# Tuning a nanobody against a putative pre-16S rRNA nuclease

The surface this nanobody covers combines a stretch of exposed strand with neighbouring helices, where greasy side chains sit among charged and polar ones. It belongs to a bacterial protein, a putative pre-16S rRNA nuclease.

Target sequence: MDRLMGLDVGDRTIGVAVSDLLMITAQGVTTIKRTNIKNDINELKKIIDEYKVTKIVAGLPKMLNGSVGIQGEKVLSFLEKLKKHVDLPIELEDERFTTSISERMLIDADVKRKKRKEVIDKLAAVHILSGYMQRIK

Starting nanobody: EVQLQESGGGLVQAGGSLRLSCAASGSTFSIIISGWYRQAPGKQREVVAVIIGTNGIFYVDSVKGRFTISRDNAKNTVYLQMNSLKPEDTAVYYCNVVLDDPDYTIEWGKGTLVTVSS

Backbone model:
């Protein structure tokens, strides 16, 4: 049985989602507030152990022209270090529009700025994981 | 032009259940994201639940395990099943959708009142 973990790796936070054991739904779990690489990875390892995660799906932010920009390179650098500390496959999912659409929706809803950040990170992770699961069907 | 109609609100005792519906009509574009939000008197609107496509789900922590968002594509309707209701859940509940048109248009319903008495 496979349980997937979706990651939205940002500068200050990491959004985390997990799938159910049947890979039918993706649900947001938490947002990790980043401090340093060692602590960030330790927090992810706790979630991996708690949910018995077998595969990681990380969003790769690309520019509108499809190239990997500065933010995407930061994500790849983080994942390279994460791979050294976990023995799990890491798959990439294109997320060019997911965070911006979710953020626009929450701004349009007049949700408090602080609450928006908490929600956006989890929604992005959910969107990444849901998109991956639909793509591999 | 898309119109959203919420229904299912009302007065319920604490511990009770309600099912909210949000029916979309008039759209030629697919709905890619649907959400439920609530606004209590004197408070800013907050997100309650979001469904991305049919299988990406988010809940605010205060409703996790009690509320379930779901979607019926055939009826173009999104639902919010609210169980174990608490007085703190009292609010006007709004639905919205994001359409898959070139501008990713956002449409809102008019709201439905949920009152939970102690």
């Amino acid at each position: 049985m496979d349980r997937l973990m979706g990651l939205d790796v940002g500068d200050r936070t990491i959004g985390v989602a997990v799938s159910d054991l049947l890979m039918i739904t993706a649900q947001g779990v938490t947002t990790i507030k980043r401090t340093n690489i060692k602590n960030d990875i330790n927090e992810l390892k706790k979630i991996i152990d708690e949910y018995k995660v077998t595969k990681i799906v990380a969003g790769l932010p690309k520019m509108l022209n499809g190239s990997v920009g500065i933010q995407g390179e930061k994500v790849l650098s983080f994942l390279e270090k994460l791979k050294k500390h976990v023995d799990l496959p890491i798959e990439l999912e294109d997320e060019r529009f997911t965070t911006s659409i979710s953020e626009r929706m929450l701004i349009d809803a007049d949700v408090k700025r602080k609450k928006r950040k908490e929600v956006i990170d989890k929604l992005a992770a959910v969107h990444i994981l849901s998109g991956y699961m639909q793509r591999i069907k | 032009e898309v119109q959203l109609q919420e229904s299912g609100g009302g007065l319920v005792q604490a511990g009770g259940s309600l099912r909210l519906s949000c029916a979309a009509s008039g759209s030629t574009f697919s709905i890619i994201i649907s959400g439920w939000y609530r606004q209590a008197p004197g408070k800013q609107r907050e997100v309650v639940a979001v469904i991305i496509g049919t299988n990406g789900i988010f809940y605010v922590d205060s409703v996790k395990g009690r509320f379930t968002i779901s979607r019926d594509n055939a009826k173009n309707t999104v639902y919010l099943q609210m169980n174990s209701l608490k007085p703190e859940d009292t609010a006007v509940y709004y639905c919205n959708v994001v359409l898959d048109d070139p501008d990713y248009t956002i449409e809102w319903g008019k709201g439905t009142l949920v009152t939970v008495s102690s």

All structures and binding effects here are computed predictions, not experimental findings. Residues are numbered sequentially along each chain, with no antibody numbering scheme. Each candidate adds mutations to the template, the best design so far, and is compared with it.

## Phe58Leu/Tyr104Asn

The nanobody's Phe58, in CDR2, rests against target Val119, Lys122 and Leu123. Its Tyr104, in CDR3, touches target Ile101 and hydrogen-bonds through its backbone to target Arg104. Phe58Leu/Tyr104Asn appears to improve predicted binding and becomes the template.

Leu58 keeps the same partners, suggesting that this patch needs no aromatic ring. Asn104 retains the backbone bond but leaves Ile101, and the nanobody's Asn55 gains a hydrogen bond to the target's Ile24 backbone. Neither mutation can be credited alone.

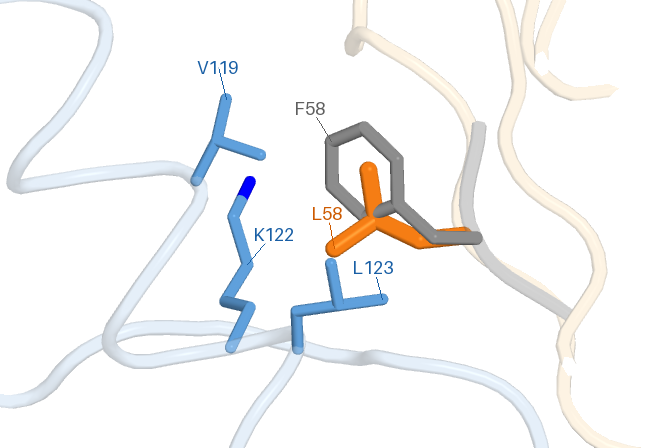
Phe58Leu beside target Val119, Lys122 and Leu123, with the old side chain gray, the new one orange and target residues blue. The close-ups each come from a single predicted structure, whose polar contacts are dashed; the text counts only contacts that most of the models share.

## Gly56Ser

Gly56, in CDR2, only grazes target Ala26, Val126 and Ser130. The nanobody with Gly56Ser is a weaker predicted hit than the template.

Serine hydrogen-bonds to Ser130, but the nanobody's Asn55 loses its own bond to that residue, and its Tyr59 leaves target Gln27. Even a small side chain may unsettle the loop here.

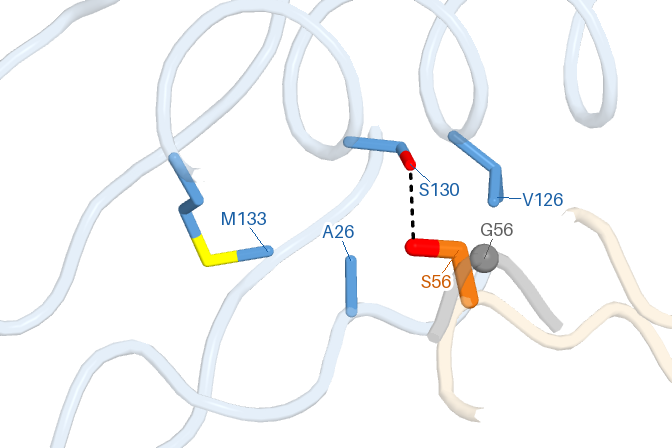
Gly56Ser with target Ala26, Val126, Ser130 and Met133.

## Thr28Ser

Thr28, in CDR1, has no lasting contact with the target. With Thr28Ser, binding is expected to stay about level, and the template is unchanged.

Serine makes no steady contact either, so the missing methyl group probably matters little. Elsewhere, the nanobody's Asp61 comes near the like-charged target Glu118, at no evident cost.

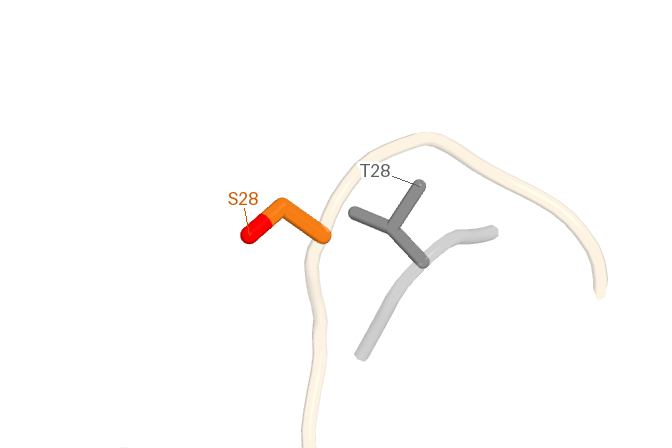
Thr28Ser, with no target residue close enough to draw.

## Ile106Asp

Ile106, in CDR3, lies against target Arg104 and Asp108. Ile106Asp is predicted to leave the nanobody far less able to bind.

The variant cannot be placed reliably on the target. Plausibly, aspartate gives up a nonpolar contact while bringing negative charge close to Asp108.

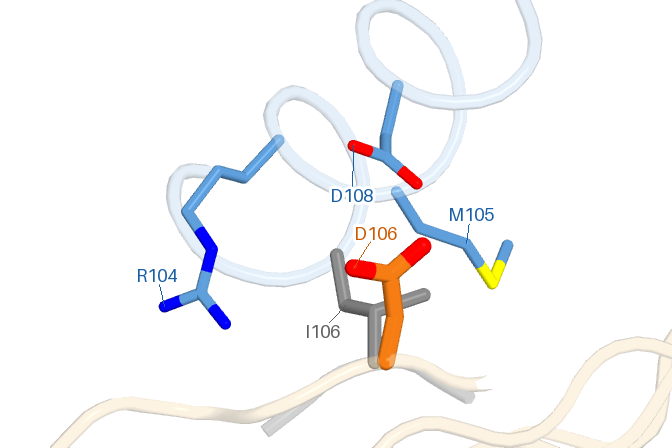
Ile106Asp laid onto the earlier design's pose, with target Arg104, Met105 and Asp108.

## Ile52Arg

Ile52, in CDR2, nestles against target Leu123 and His127. Ile52Arg appears to impair modelled binding severely.

No dependable binding arrangement emerges. A long, charged side chain is probably a poor match for this largely nonpolar helix face.

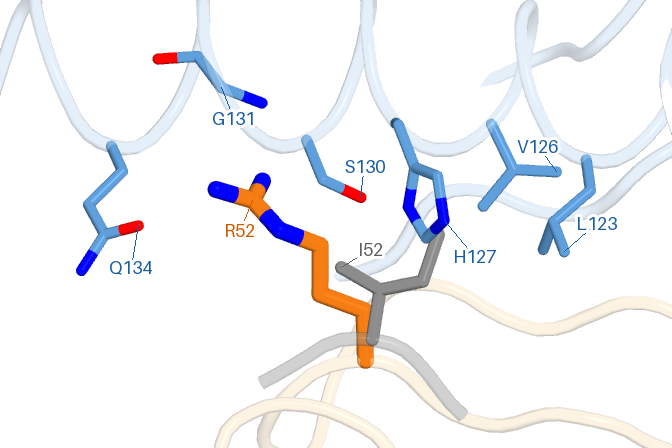
Ile52Arg with target Leu123, Val126, His127 and Ser130.

## Asn55Tyr/Tyr59Trp

In CDR2, Asn55 hydrogen-bonds to target Ser130 and the Ile24 backbone, and pairs backbone to backbone with Ala26. The nanobody's Tyr59 leans on target Gln27. Asn55Tyr/Tyr59Trp makes a much weaker predicted hit than the template.

Trp59 still meets Gln27, whereas Tyr55 touches Ile24 and Ser130 without any of asparagine's hydrogen bonds. Their loss is a likely cause, though the mutations are not tested separately.

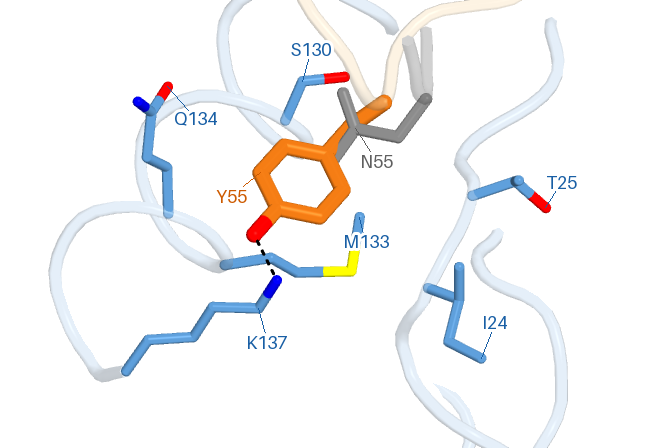
Asn55Tyr with target Ile24, Thr25, Ser130 and Met133.

## Gly56Ile

The template's Gly56 sits in light contact with target Ala26, Val126 and Ser130. Once isoleucine replaces it, binding is expected to fall sharply.

The variant's position on the target is uncertain. Serine costs something here and isoleucine much more, which suggests tight space or a backbone shape that favors glycine.

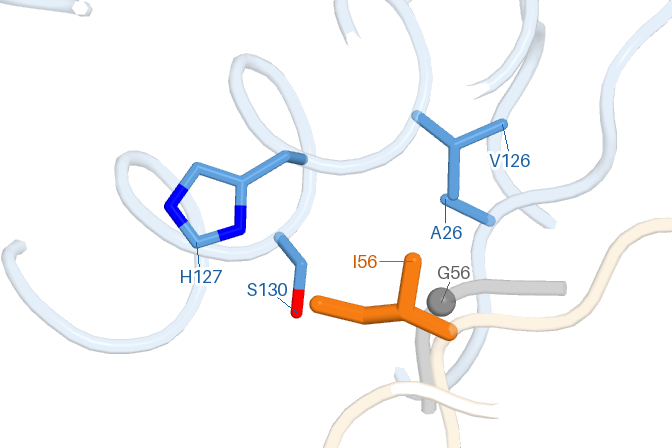
Gly56Ile with target Ala26, Val126, His127 and Ser130.

## Ile57Leu

Ile57, in CDR2, forms backbone hydrogen bonds with Ala26 and Gly28 of the target strand. Ile57Leu is predicted to leave the nanobody better able to bind, and it joins the template.

Leucine preserves that pairing and adds contact with target Thr25 and Gln27. Branching one carbon farther from the backbone may let it lie more snugly along the strand.

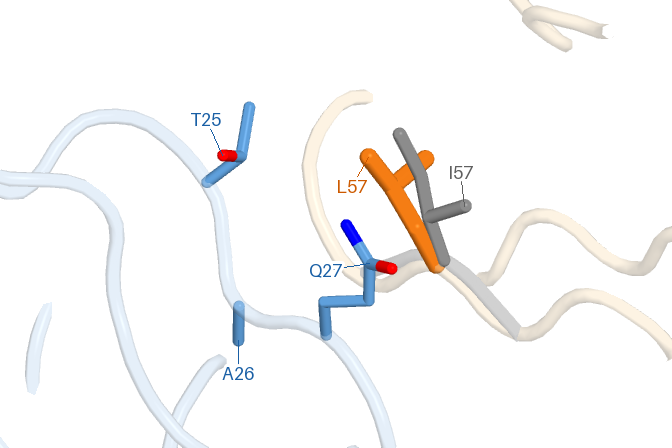
Ile57Leu with target Thr25, Ala26 and Gln27.

## Ile106Arg

Ile106 still rests on target Arg104 and Asp108. Ile106Arg appears to weaken predicted binding greatly.

Arginine could in principle pair with Asp108, yet no credible complex emerges. With both charges faring badly, this spot probably prefers a nonpolar side chain against the carbon portions of its charged neighbours.

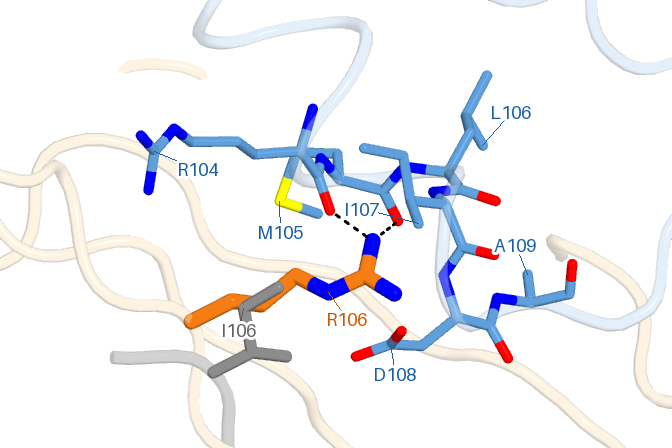
Ile106Arg with target Arg104, Met105, Asp108 and Ala109.

## Ile52Leu/Asp101Asn

Ile52 now touches target Leu123, Val126 and His127, while the nanobody's Asp101, in CDR3, has no stable partner on the target. Ile52Leu/Asp101Asn is a stronger predicted hit and becomes the template.

Leu52 keeps Val126 and His127, and Asn101 remains without a partner. The nanobody's Ile32 and Ile33 lose touch with target Ile101, and its Asp103 loses a backbone bond to target Arg104. These contacts do not explain the gain, which could come from either mutation or both.

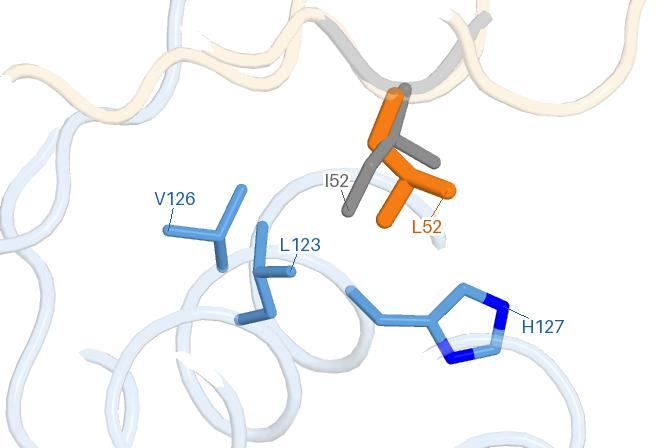
Ile52Leu with target Leu123, Val126 and His127.

## Gly53Ser

Gly53, in CDR2, makes no steady contact with the target. With Gly53Ser, binding is expected to increase, and the mutation is carried forward.

Serine has no steady contact either, but its neighbour Thr54 now hydrogen-bonds to target Ser130 and sits against both Ser130 and Gln134. The benefit seems indirect, perhaps from a less flexible loop that positions Thr54.

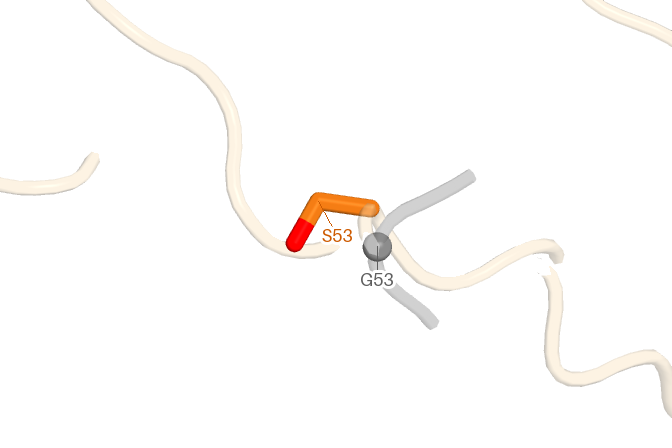
Gly53Ser, with no target residue within drawing range.

## Asn55Asp/Leu57Pro

The nanobody's Asn55 touches target Thr25 and pairs with the Ala26 backbone. Its Leu57 covers Thr25 and Gln27 and pairs with Ala26 and Gly28. Asn55Asp/Leu57Pro is predicted to leave the nanobody far less able to bind.

No trustworthy placement results. Proline lacks the backbone NH used in strand pairing, a likely problem, although the aspartate may contribute too.

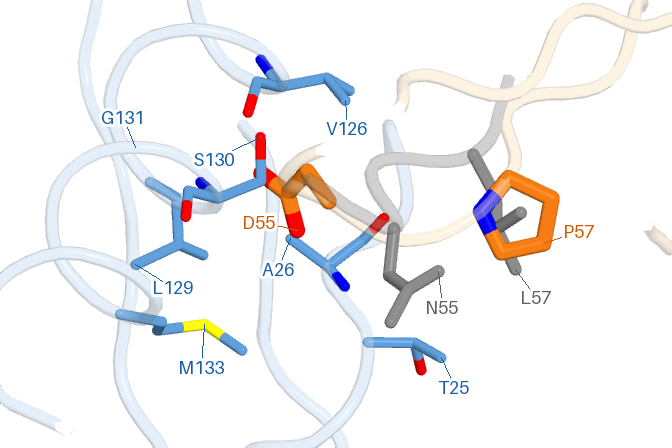
Asn55Asp/Leu57Pro laid onto the earlier design's pose, with target Thr25, Ala26, Val126 and Ser130.

## Leu52Phe

Leu52 sits against target Val126 and His127. Leu52Phe appears to impair predicted binding, so leucine stays.

Phenylalanine keeps both partners and reaches Leu123, while the nanobody's Val50 gains contact with target Met105. The added contacts do not account for the decline; a rigid ring may simply fit less comfortably.

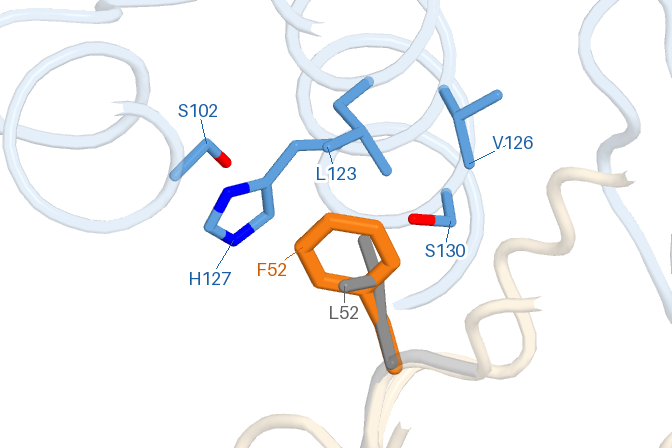
Leu52Phe with target Leu123, Val126 and His127.

## Asn55Asp/Leu57Arg

The template's Asn55 and Leu57 both touch target Thr25 and pair with the strand's backbone, with Leu57 also reaching Gln27. Asn55Asp/Leu57Arg is a weaker predicted hit than the template.

Arg57 keeps the backbone bonds but loses leucine's side-chain contacts, and Asp55 merely brushes the target. The nanobody's Lys64 loses its bond to the target's Val29 backbone, though its Leu52 gains Leu123. Since both Asn55Asp candidates share the aspartate, the milder decline here suggests that arginine disturbs the strand pairing less than proline.

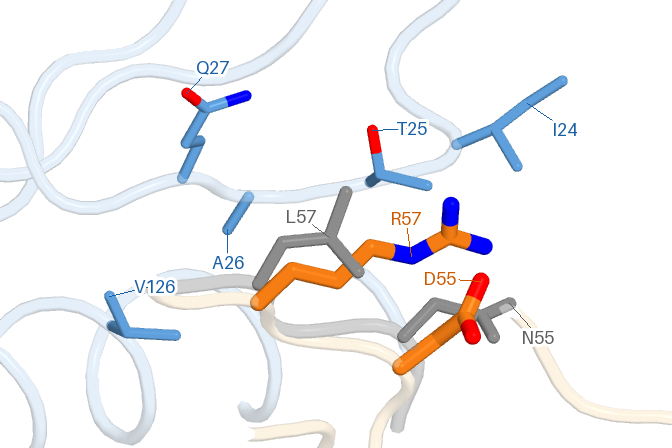
Asn55Asp/Leu57Arg with target Ile24, Thr25, Ala26 and Gln27.

## Leu52His/Asp103Met

Leu52 contacts target Val126 and His127, and the nanobody's Asp103, in CDR3, hydrogen-bonds through its backbone to target Arg104. With Leu52His/Asp103Met, binding is expected to drop steeply.

Met103 keeps the backbone bond, and the nanobody's Val50 picks up target Met105, but His52 holds only His127. A polar ring at this aliphatic position is a plausible cause, though methionine's role is unresolved.

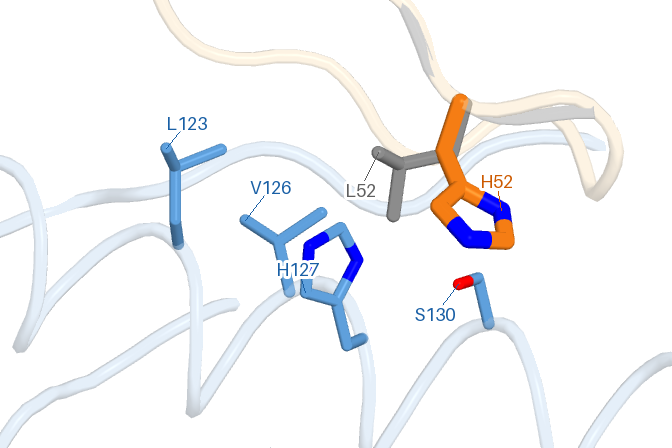
Leu52His with target Leu123, Val126, His127 and Ser130.

## Thr54Gly

Thr54, in CDR2, hydrogen-bonds to target Ser130 and rests against it and Gln134. Thr54Gly is predicted to leave the nanobody less able to bind, so threonine stays.

Glycine only skims those residues. The lost hydrogen bond and side-chain contact probably explain the decline.

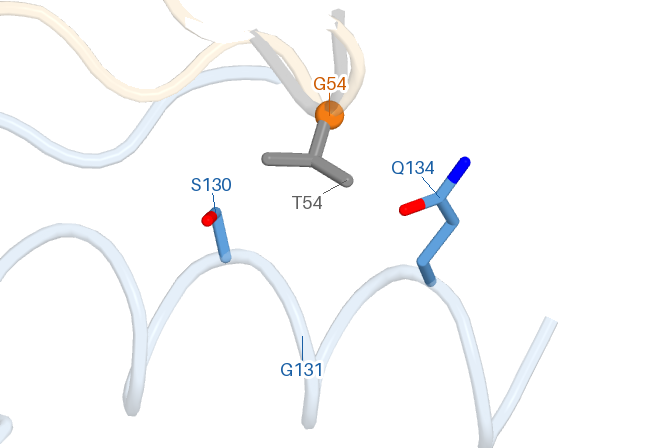
Thr54Gly with target Ser130, Gly131 and Gln134.

## The final design

The best design carries Ile52Leu/Gly53Ser/Ile57Leu/Phe58Leu/Asp101Asn/Tyr104Asn. It is predicted to bind far better than the starting nanobody, with a confidently modelled interface.

Final sequence: EVQLQESGGGLVQAGGSLRLSCAASGSTFSIIISGWYRQAPGKQREVVAVILSTNGLLYVDSVKGRFTISRDNAKNTVYLQMNSLKPEDTAVYYCNVVLDNPDNTIEWGKGTLVTVSS

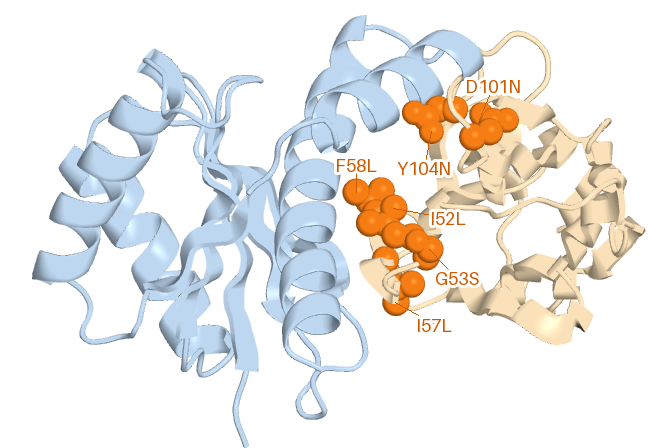
The final complex, with the target pale blue, the nanobody pale orange and side chains that differ from the start as orange spheres.

## What this target wants from a binder

The predictions favor a CDR2 that pairs backbone to backbone with target Ala26 and Gly28, using Asn55 and Leu57, with glycine between them. They also favor the nanobody's Ser53 alongside a Thr54 that hydrogen-bonds to target Ser130.

On the helices, medium-sized aliphatic side chains fare best: the nanobody's Leu52 against Val126 and His127, Leu58 against Val119, Lys122 and Leu123, and Ile106 against Arg104 and Asp108. The framework adds contacts that no candidate mutates, including a salt bridge from Asp61 to target Lys122 and a hydrogen bond from Trp108 to target Asp108.

In the nanobody, the predictions argue against charge at 106, arginine or rings at 52, adding a side chain at 56 and removing the one at 54. Replacing Asn55 or putting proline or arginine at 57 also looks unfavorable, though that evidence comes only from paired mutations.